# Editing a minibinder against an FAD-dependent oxidoreductase

The target is an FAD-dependent oxidoreductase from Hymenobacteraceae.

Target sequence: MKYDFIVVGHGLAGAILSYTLRKQGHRVLVIDEPRPSAASRVAAGLLNPVAGKRFAKSWLADTFIPAADAFYDELEQHFHQPLFIHKPIYKIFSSIEEQNTWMAKSAGTNWNDYILSTHTQSINQPDIDDPFGGIMIGRGGYLQVTEMLDLLTQEVLEQKLMLPERFEIEKLQLTEGGVRYKEDEAKHLIFCEGFQVVNNPYFKWLPIQPTKGEVLEVQTENYTPECIYNKAVYVVPVGNGRFKIGATYNWRQPDEEPSPEGQEELTERFRQITSQPFQVTEHLAGIRPAVRDRRPLVGLHPQYPQLSVFNGMGSKGVLMAPYLAQQFAAALAGTEEVMPEIHIFRYLSLYYDYIEQQNQQL

Starting minibinder: MKILIVLIYAEEEGKLLIFNYNLDKKKILSVEKVLLTKEEFDELKSKLDGFKEFSFTYNGKTHYVLFKQVEVEE

This is the structural model for those sequences.
Amino acid sequence: MKYDFIVVGHGLAGAILSYTLRKQGHRVLVIDEPRPSAASRVAAGLLNPVAGKRFAKSWLADTFIPAADAFYDELEQHFHQPLFIHKPIYKIFSSIEEQNTWMAKSAGTNWNDYILSTHTQSINQPDIDDPFGGIMIGRGGYLQVTEMLDLLTQEVLEQKLMLPERFEIEKLQLTEGGVRYKEDEAKHLIFCEGFQVVNNPYFKWLPIQPTKGEVLEVQTENYTPECIYNKAVYVVPVGNGRFKIGATYNWRQPDEEPSPEGQEELTERFRQITSQPFQVTEHLAGIRPAVRDRRPLVGLHPQYPQLSVFNGMGSKGVLMAPYLAQQFAAALAGTEEVMPEIHIFRYLSLYYDYIEQQNQQL
Amino acid sequence: MKILIVLIYAEEEGKLLIFNYNLDKKKILSVEKVLLTKEEFDELKSKLDGFKEFSFTYNGKTHYVLFKQVEVEE
């Protein structure tokens, strides 16, 4: 079969990119083995225009948020069901010092409509512990990531545009006109492998740092507060008294195994926000494709232009992927350029070192 | 023809790498290595126009990166 593109990986990045390319009229083959512990499926799906620890706008929020809103609205119309749930985010101050820090930093920033209100005292929501107040953040919410990925994956399966299998790099052939993978040919191949890129001989030189994150799902009797809450972690009410709580952060032993320590940490964080009784109903772990400079990794391979990467969004893929997929699709069509801040060529010195190291090995 | 010029200066090593990449043919045209001090790099940078600049740290070493796309005849 002949395709315009092969997309390897159908997590958040790959699914959004492959859909974007198909909507532009391209014939796309998706290669991915469905896995319950994939990082995108573990994610709480949060979209927050404010970088909580530094009290700043998220990087390029003014560009990314309109594109994300439009993209998720299009998907909801396409599938006839809700996917992105708009909710305010209440960032709870942990101390008077944190409150003072916010007041100082916020004075010189144009927040548009991202800050709905600031509170120096409790807003007196039932069973919410906020003695120092907090910040009510707008333009945020959460994506039902698993639901979106299931819908997009089912669509490509039904259209016979997916190989539901693990990608085997040894079966890939680079040709003058593109690539060949087993019986299939394409003009170009895009890797959206998440953290697995560290095992990809074409792109393992990229500075991905695999980072484990654990998420709990809990059930309360019927506690249904109005906001997403943030105090050290995010607490996302997902309906019917259920909450997603996340995430833990572990760099030393990145695996996909939920841990007793992770469960204890997340339950402790939840109790610091609310006194509501609850039961843990699910505990998941996934590995995020974090990048040290906290910027994505997008672009063509420096030597093999048949290959490219669309990756490195860490925990911010819900915010960034819609805009970046459109930019990269336009770049592949030759009508735009990939912005320098996400372009993998910013790491060409690492590529050059990697190639020199390969030439010195037996 | 569209060319992407990428300069990467590794401060602790005093090493500048200059990549010229043909955006139309999608291949590296040249890679040059130049040894210069931070002061010499800053002087070079002060004479450049239209470059987008940023930096990153890797293994405790600082790298400065400059990008510019240009169009050249033929």
């Amino acid at each position: 079969m002949k395709y315009d593109f092969i997309v390897v990986g159908h997590g958040l990045a790959g699914a959004i990119l492959s859909y974007t390319l198909r909507k532009q009229g391209h014939r796309v083959l998706v290669i991915d083995e469905p896995r319950p512990s994939a990082a995108s499926r573990v994610a709480a799906g949060l979209l927050n225009p404010v970088a909580g620890k530094r009290f700043a706008k998220s990087w390029l929020a003014d560009t990314f948020i309109p594109a994300a809103d439009a993209f998720y609205d299009e998907l909801e119309q396409h599938f006839h069901q809700p996917l992105f749930i708009h909710k305010p985010i209440y960032k709870i101050f942990s101390s008077i010092e944190e409150q003072n820090t916010w007041m100082a930093k916020s004075a010189g920033t144009n927040w548009n409509d991202y800050i709905l209100s600031t509170h120096t005292q409790s807003i007196n929501q039932p069973d919410i512990d906020d003695p120092f107040g907090g910040i009510m953040i707008g333009r945020g919410g959460y994506l039902q990531v698993t639901e979106m990925l299931d819908l997009l994956t089912q669509e490509v399966l039904e259209q016979k545009l997916m190989l539901p299998e693990r990608f085997e790099i040894e079966k890939l052939q680079l040709t003058e006109g593109g690539v060949r993978y087993k019986e299939d040919e394409a003009k170009h191949l895009i890797f959206c492998e998440g953290f697995q890129v560290v095992n990809n001989p074409y792109f393992k030189w990229l500075p991905i740092q695999p980072t484990k994150g654990e998420v709990l799902e809990v059930q309360t009797e019927n506690y249904t507060p109005e906001c997403i809450y943030n105090k050290a972690v995010y607490v996302v009410p997902v309906g019917n008294g259920r909450f997603k709580i996340g995430a833990t952060y572990n760099w030393r032993q990145p695996d996909e195994e939920p841990s007793p320590e992770g469960q204890e940490e997340l339950t402790e964080r939840f109790r610091q926000i609310t006194s509501q009784p609850f039961q843990v109903t699910e505990h998941l772990a996934g590995i995020r494709p974090a990048v040290r400079d906290r910027r994505p990794l997008v672009g063509l391979h420096p030597q093999y232009p048949q290959l490219s990467v669309f990756n490195g969004m860490g925990s911010k893929g819900v915010l960034m992927a819609p805009y970046l997929a459109q930019q990269f699709a336009a770049a592949l069509a030759g009508t735009e350029e990939v912005m320098p801040e996400i372009h993998i060529f910013r790491y060409l010195s690492l590529y050059y070192d990697y190639i020199e190291q390969q030439n010195q090995q037996l | 023809m569209k060319i992407l010029i990428v300069l990467i200066y590794a401060e602790e090593e005093g090493k500048l790498l200059i990549f010229n990449y043909n955006l139309d043919k999608k291949k590296i045209l040249s890679v040059e290595k130049v040894l210069l001090t931070k002061e010499e790099f800053d002087e070079l940078k002060s004479k450049l126009d239209g470059f987008k600049e940023f930096s990153f740290t890797y293994n405790g070493k600082t790298h400065y990166v400059l990008f510019k796309q240009v169009e050249v005849e033929e």

Every structure and outcome described here comes from computation, and none has been measured.

Step 1. The edit is Tyr21 to Glu, on the binder's second strand, where the tyrosine rests against target Phe345. Predicted affinity decreases sharply, and the starting design remains the parent sequence, on which the next edit is made. The variant cannot be placed reliably on the target. A charged carboxylate is probably a poor substitute for an aromatic ring beside phenylalanine.

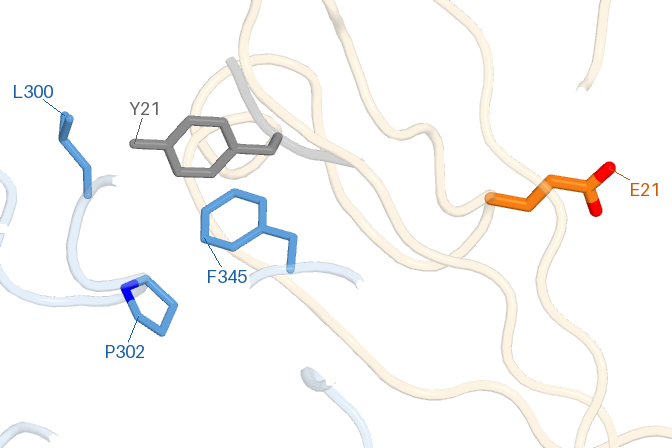
Tyr21 to Glu, overlaid on the parent's pose near target Leu300, Pro302 and Phe345, with the old side chain gray, the new one orange and target residues blue. Dashes in these pictures mark polar contacts in a single prediction; the discussion ignores those that don't recur across predictions.

Step 2. Binder Phe56, on the fourth strand, lies against target Tyr347. With Phe56 to Lys, predicted affinity decreases, and the edit is dropped. No dependable binding mode emerges. A flexible, charged lysine likely cannot replace the flat, nonpolar surface of the ring.

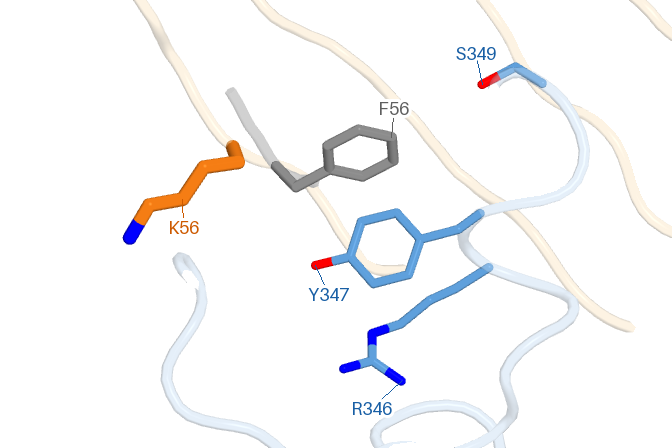
Phe56 to Lys, overlaid on the parent's pose near target Arg346, Tyr347 and Ser349.

Step 3. This step combines Tyr21 to Val, Phe54 to Tyr and Gln69 to His. Tyr21 meets target Phe345, fourth-strand Phe54 covers target Pro340, Glu341 and Arg346, and fifth-strand Gln69 touches target Glu337. Together the edits decrease predicted affinity, so none is kept. The variant's placement is uncertain. Losing the ring at position 21 may contribute, but the effects cannot be separated.

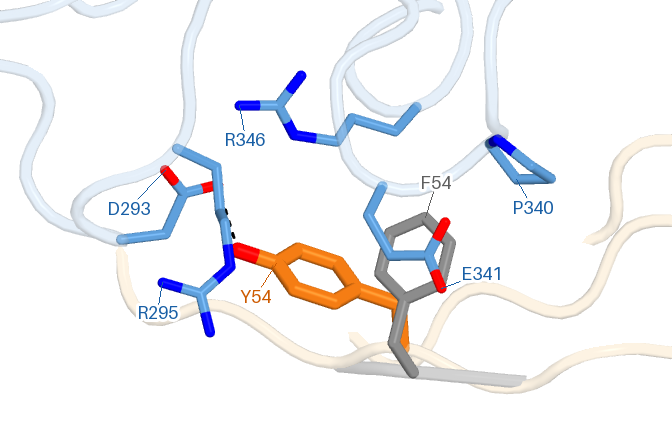
Phe54 to Tyr, with target Asp293, Arg295, Pro340, Glu341 and Arg346.

Step 4. Tyr21 to Asn replaces the ring beside target Phe345 with a small, neutral amide. A large decrease in predicted affinity follows, and the tyrosine stays. Again the model finds no convincing pose. Since neutral asparagine suffers as glutamate does, lost aromatic packing is a likelier cause than charge alone.

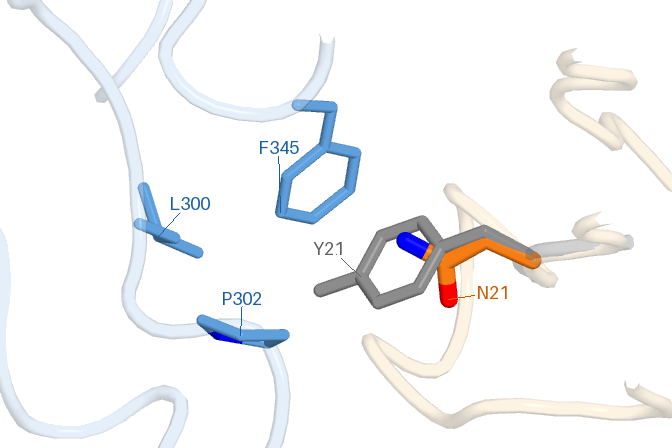
Tyr21 to Asn, overlaid on the parent's pose near target Leu300, Pro302 and Phe345.

Step 5. His63 to Trp enlarges a fifth-strand residue that only grazes target Ser349. Predicted affinity decreases, leaving the parent sequence unchanged. The new contacts are too uncertain to read, though the bulky indole may fit poorly beside this small polar residue.

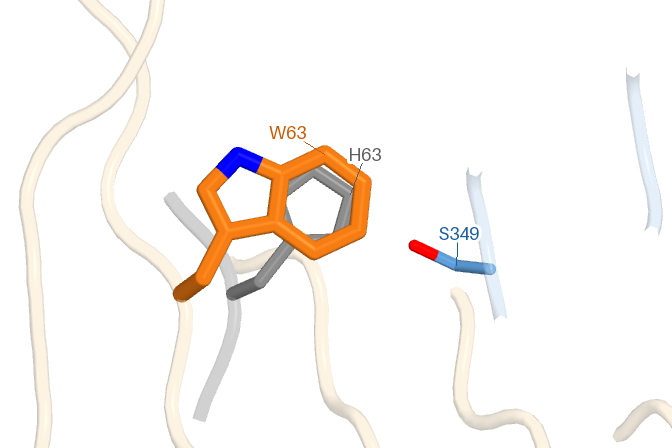
His63 to Trp, with target Ser349.

Step 6. On the binder's third strand, Ile28 contacts target Pro302, and the edit is Ile28 to Tyr. Predicted affinity is about the same, so the edit is not adopted. The binder takes a different pose, with Tyr28 against target Pro340 and Glu341 and hydrogen-bonded to that proline's backbone. The comparison is therefore between two arrangements, and says little about tyrosine at the original site.

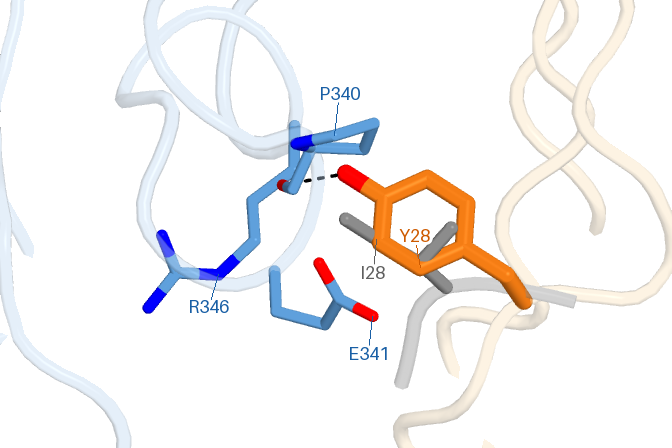
Ile28 to Tyr, with the parent overlaid on the new pose near target Pro340, Glu341 and Arg346.

Step 7. Lys52 to Ala shortens a fourth-strand side chain that touches target Pro340 and forms a salt bridge with target Glu341. Predicted affinity increases greatly, and this variant becomes the parent sequence. Ala52 keeps the proline contact without the salt bridge, while binder Phe19 gains contact with target Tyr352. Salt bridges often yield little once the charges shed water and the side chains lose freedom, and a compact methyl group may let the binder settle better.

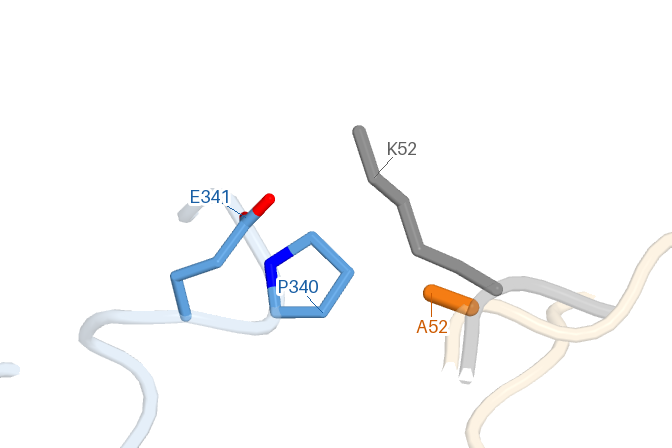
Lys52 to Ala, with target Pro340 and Glu341.

Step 8. Binder Phe19, on the second strand, now spans target Leu348 and Tyr352. Phe19 to Ile decreases predicted affinity steeply and is discarded. Ile19 reaches only the leucine. Binder Leu17 also loses target Tyr352, binder Ala52 loses target Pro340, and a salt bridge from binder Lys15 to target Asp353 disappears. The ring's reach and shape seem to matter beyond its hydrophobicity.

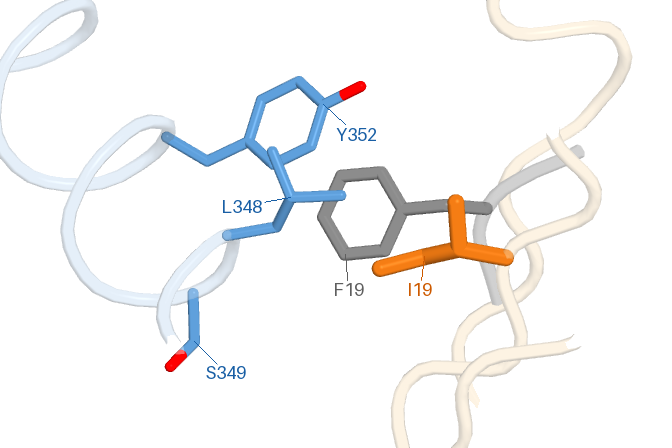
Phe19 to Ile, with target Leu348, Ser349 and Tyr352.

Step 9. The edits are Ile8 to Glu, Phe54 to Thr and Phe67 to Ile. First-strand Ile8 touches target Leu348 and Ser349, Phe54 touches target Pro340 and Glu341, and fifth-strand Phe67 nestles among target Pro340, His343, Phe345 and Arg346. Predicted affinity decreases, and the parent sequence stands. Glu8 hydrogen-bonds to target Ser349, Thr54 keeps its neighbors, and Ile67 makes no lasting contact. Binder Leu17 also loses its packing, while Tyr21 gains contact with target Pro302. Reduced nonpolar contact at positions 8 and 67 is a plausible cause, though this step isolates neither.

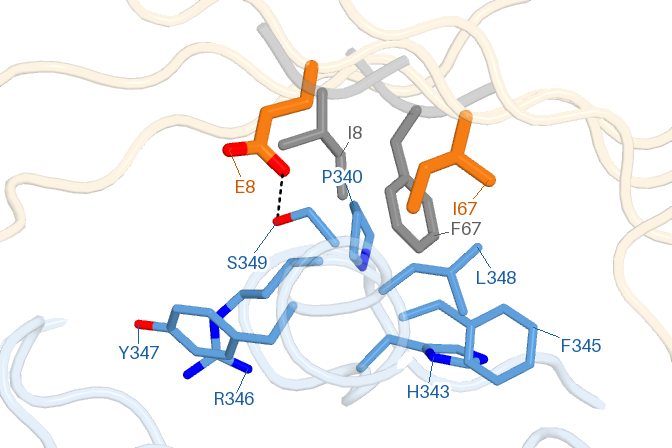
Ile8 to Glu and Phe67 to Ile, with target residues including Pro340, His343, Phe345, Leu348 and Ser349.

Step 10. Phe54 to Ile exchanges the ring over target Pro340 and Glu341 for a branched chain. There is little change in predicted affinity, and phenylalanine is retained. Ile54 touches the same residues plus target Arg346, while binder Ala52 and Phe67 lose target Pro340 and His343, respectively. The gains and losses may offset one another.

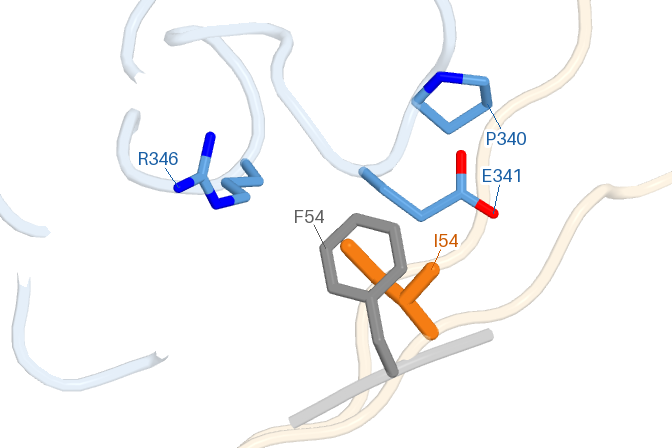
Phe54 to Ile, with target Pro340, Glu341 and Arg346.

Step 11. Phe54 to Asn puts a polar amide in place of the same ring, beside target Pro340 and Glu341. Predicted affinity holds roughly steady, and the edit is not carried forward. Asn54 merely brushes target Arg346, with the same losses elsewhere as in step 10. Packing at position 54 apparently contributes little.

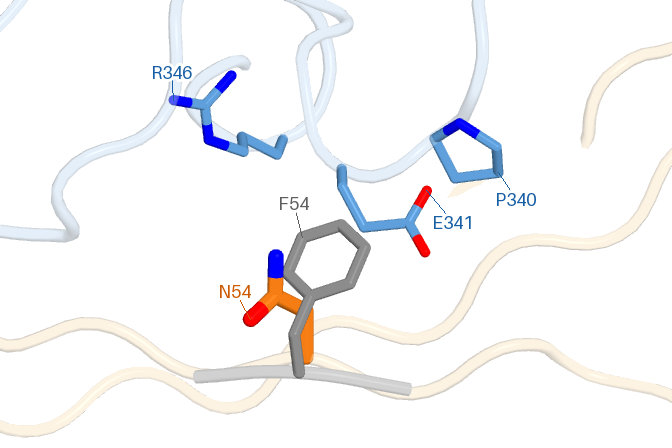
Phe54 to Asn, with target Pro340, Glu341 and Arg346.

Step 12. Ile8 to Glu is now made alone, where isoleucine meets target Leu348 and Ser349. The result is a large decrease in predicted affinity, so Ile8 stays. Glu8 hydrogen-bonds to the serine's side chain and backbone, but the leucine contact goes, as does that between binder Val65 and target Arg346. Hydrogen bonds probably cannot repay the lost packing and the cost of partly burying a charge. The contacts do not explain why the combination in step 9 suffers less.

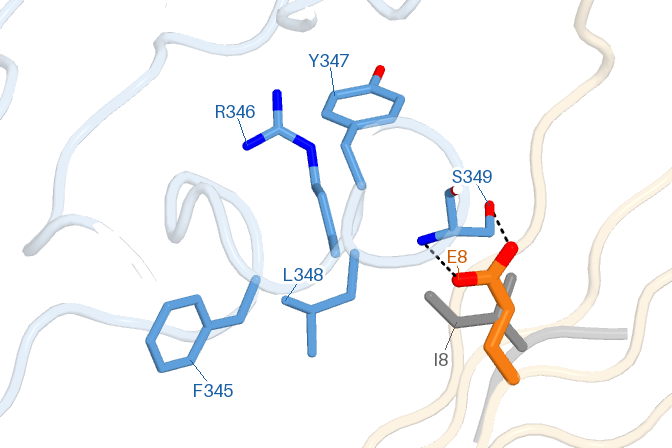
Ile8 to Glu, with target Phe345, Arg346, Tyr347, Leu348 and Ser349.

Step 13. Ile28 to Leu moves the branch point of the side chain against target Pro302. Predicted affinity increases, making this the new parent sequence. Leu28 only skims the proline, binder His63 gains a hydrogen bond to target Ser349, and binder Glu13 approaches the like-charged target Asp353. A small shift in seating may help, but these mixed changes offer no clear explanation.

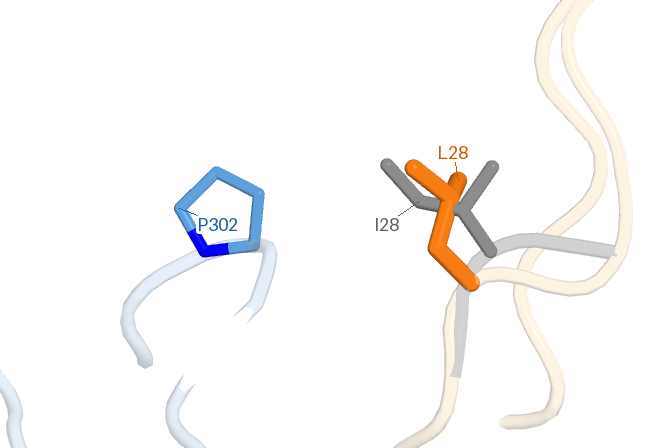
Ile28 to Leu, with target Pro302.

Step 14. Lys2 to Arg and Ala10 to Ile, on the first strand, accompany Tyr58 to His on the fourth. Lys2 forms a salt bridge with target Glu337, Ala10 has no consistent partner, and Tyr58 touches target Pro207 and Leu350. The combination increases predicted affinity, and all three edits enter the parent sequence. Arg2 keeps the salt bridge, Ile10 just reaches target Ser349, and His58 retains only the leucine contact. Binder Leu4 gains target His343, while target Asp353 loses both its closeness to binder Glu13 and its salt bridge with binder Lys15. Added packing and less repulsion may help, but no single edit can be credited.

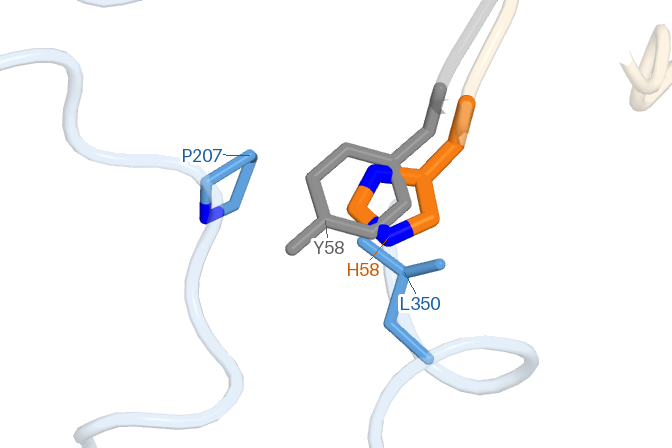
Tyr58 to His, with target Pro207 and Leu350.

Step 15. Leu23 to Met alters a binder loop residue lying against target Glu337. Predicted affinity is essentially unchanged, and leucine is kept. Met23 makes the same contact, although binder Leu4 loses target His343. The two nonpolar side chains appear to serve about equally well.

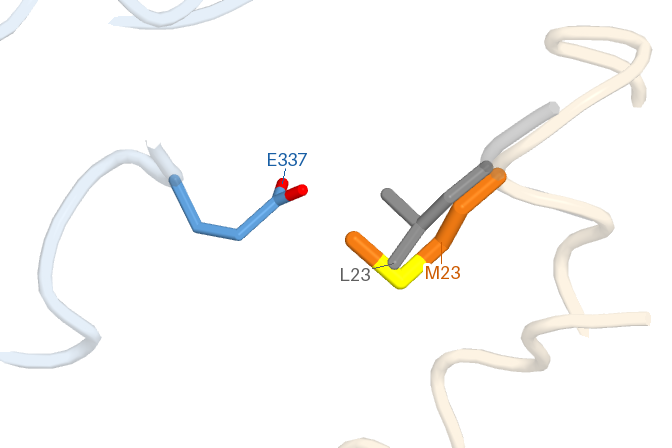
Leu23 to Met, with target Glu337.

The best design comes from step 14 and carries Lys2 to Arg, Ala10 to Ile, Ile28 to Leu, Lys52 to Ala and Tyr58 to His. Its predicted affinity is far above that of the start, and its interface is modelled with confidence.

Final sequence: MRILIVLIYIEEEGKLLIFNYNLDKKKLLSVEKVLLTKEEFDELKSKLDGFAEFSFTHNGKTHYVLFKQVEVEE

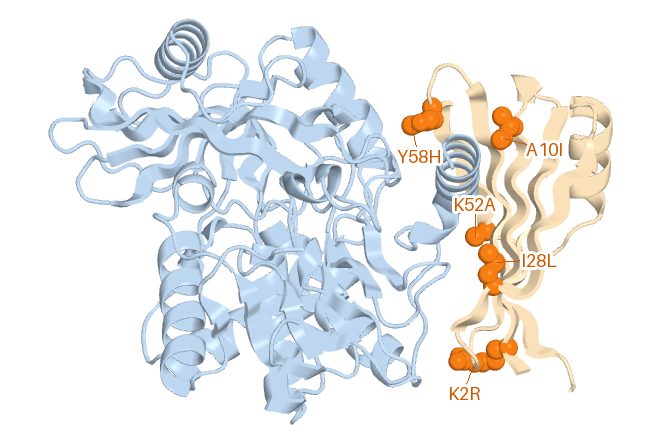
The final complex, with the target pale blue, the binder pale orange and side chains that differ from the start as orange spheres.

For this target, the predictions favor a largely nonpolar sheet laid against the target helix from Phe345 to Tyr352. On the binder, they favor aromatic rings at position 21 for target Phe345, at 19 for target Leu348 and Tyr352, and at 56 for target Tyr347, with a nonpolar side chain at 8. Binder Phe67 also looks central, though it is never edited alone.

Around this core, they prefer small alanine to lysine at binder position 52, leucine to isoleucine at 28, and histidine to tryptophan at 63. Arg2, Ile10 and His58 are supported only as a group. Position 54 tolerates both nonpolar and polar replacements, and 23 accepts methionine. The predictions argue against removing the core rings or trading nonpolar packing for a charge, even one that adds hydrogen bonds.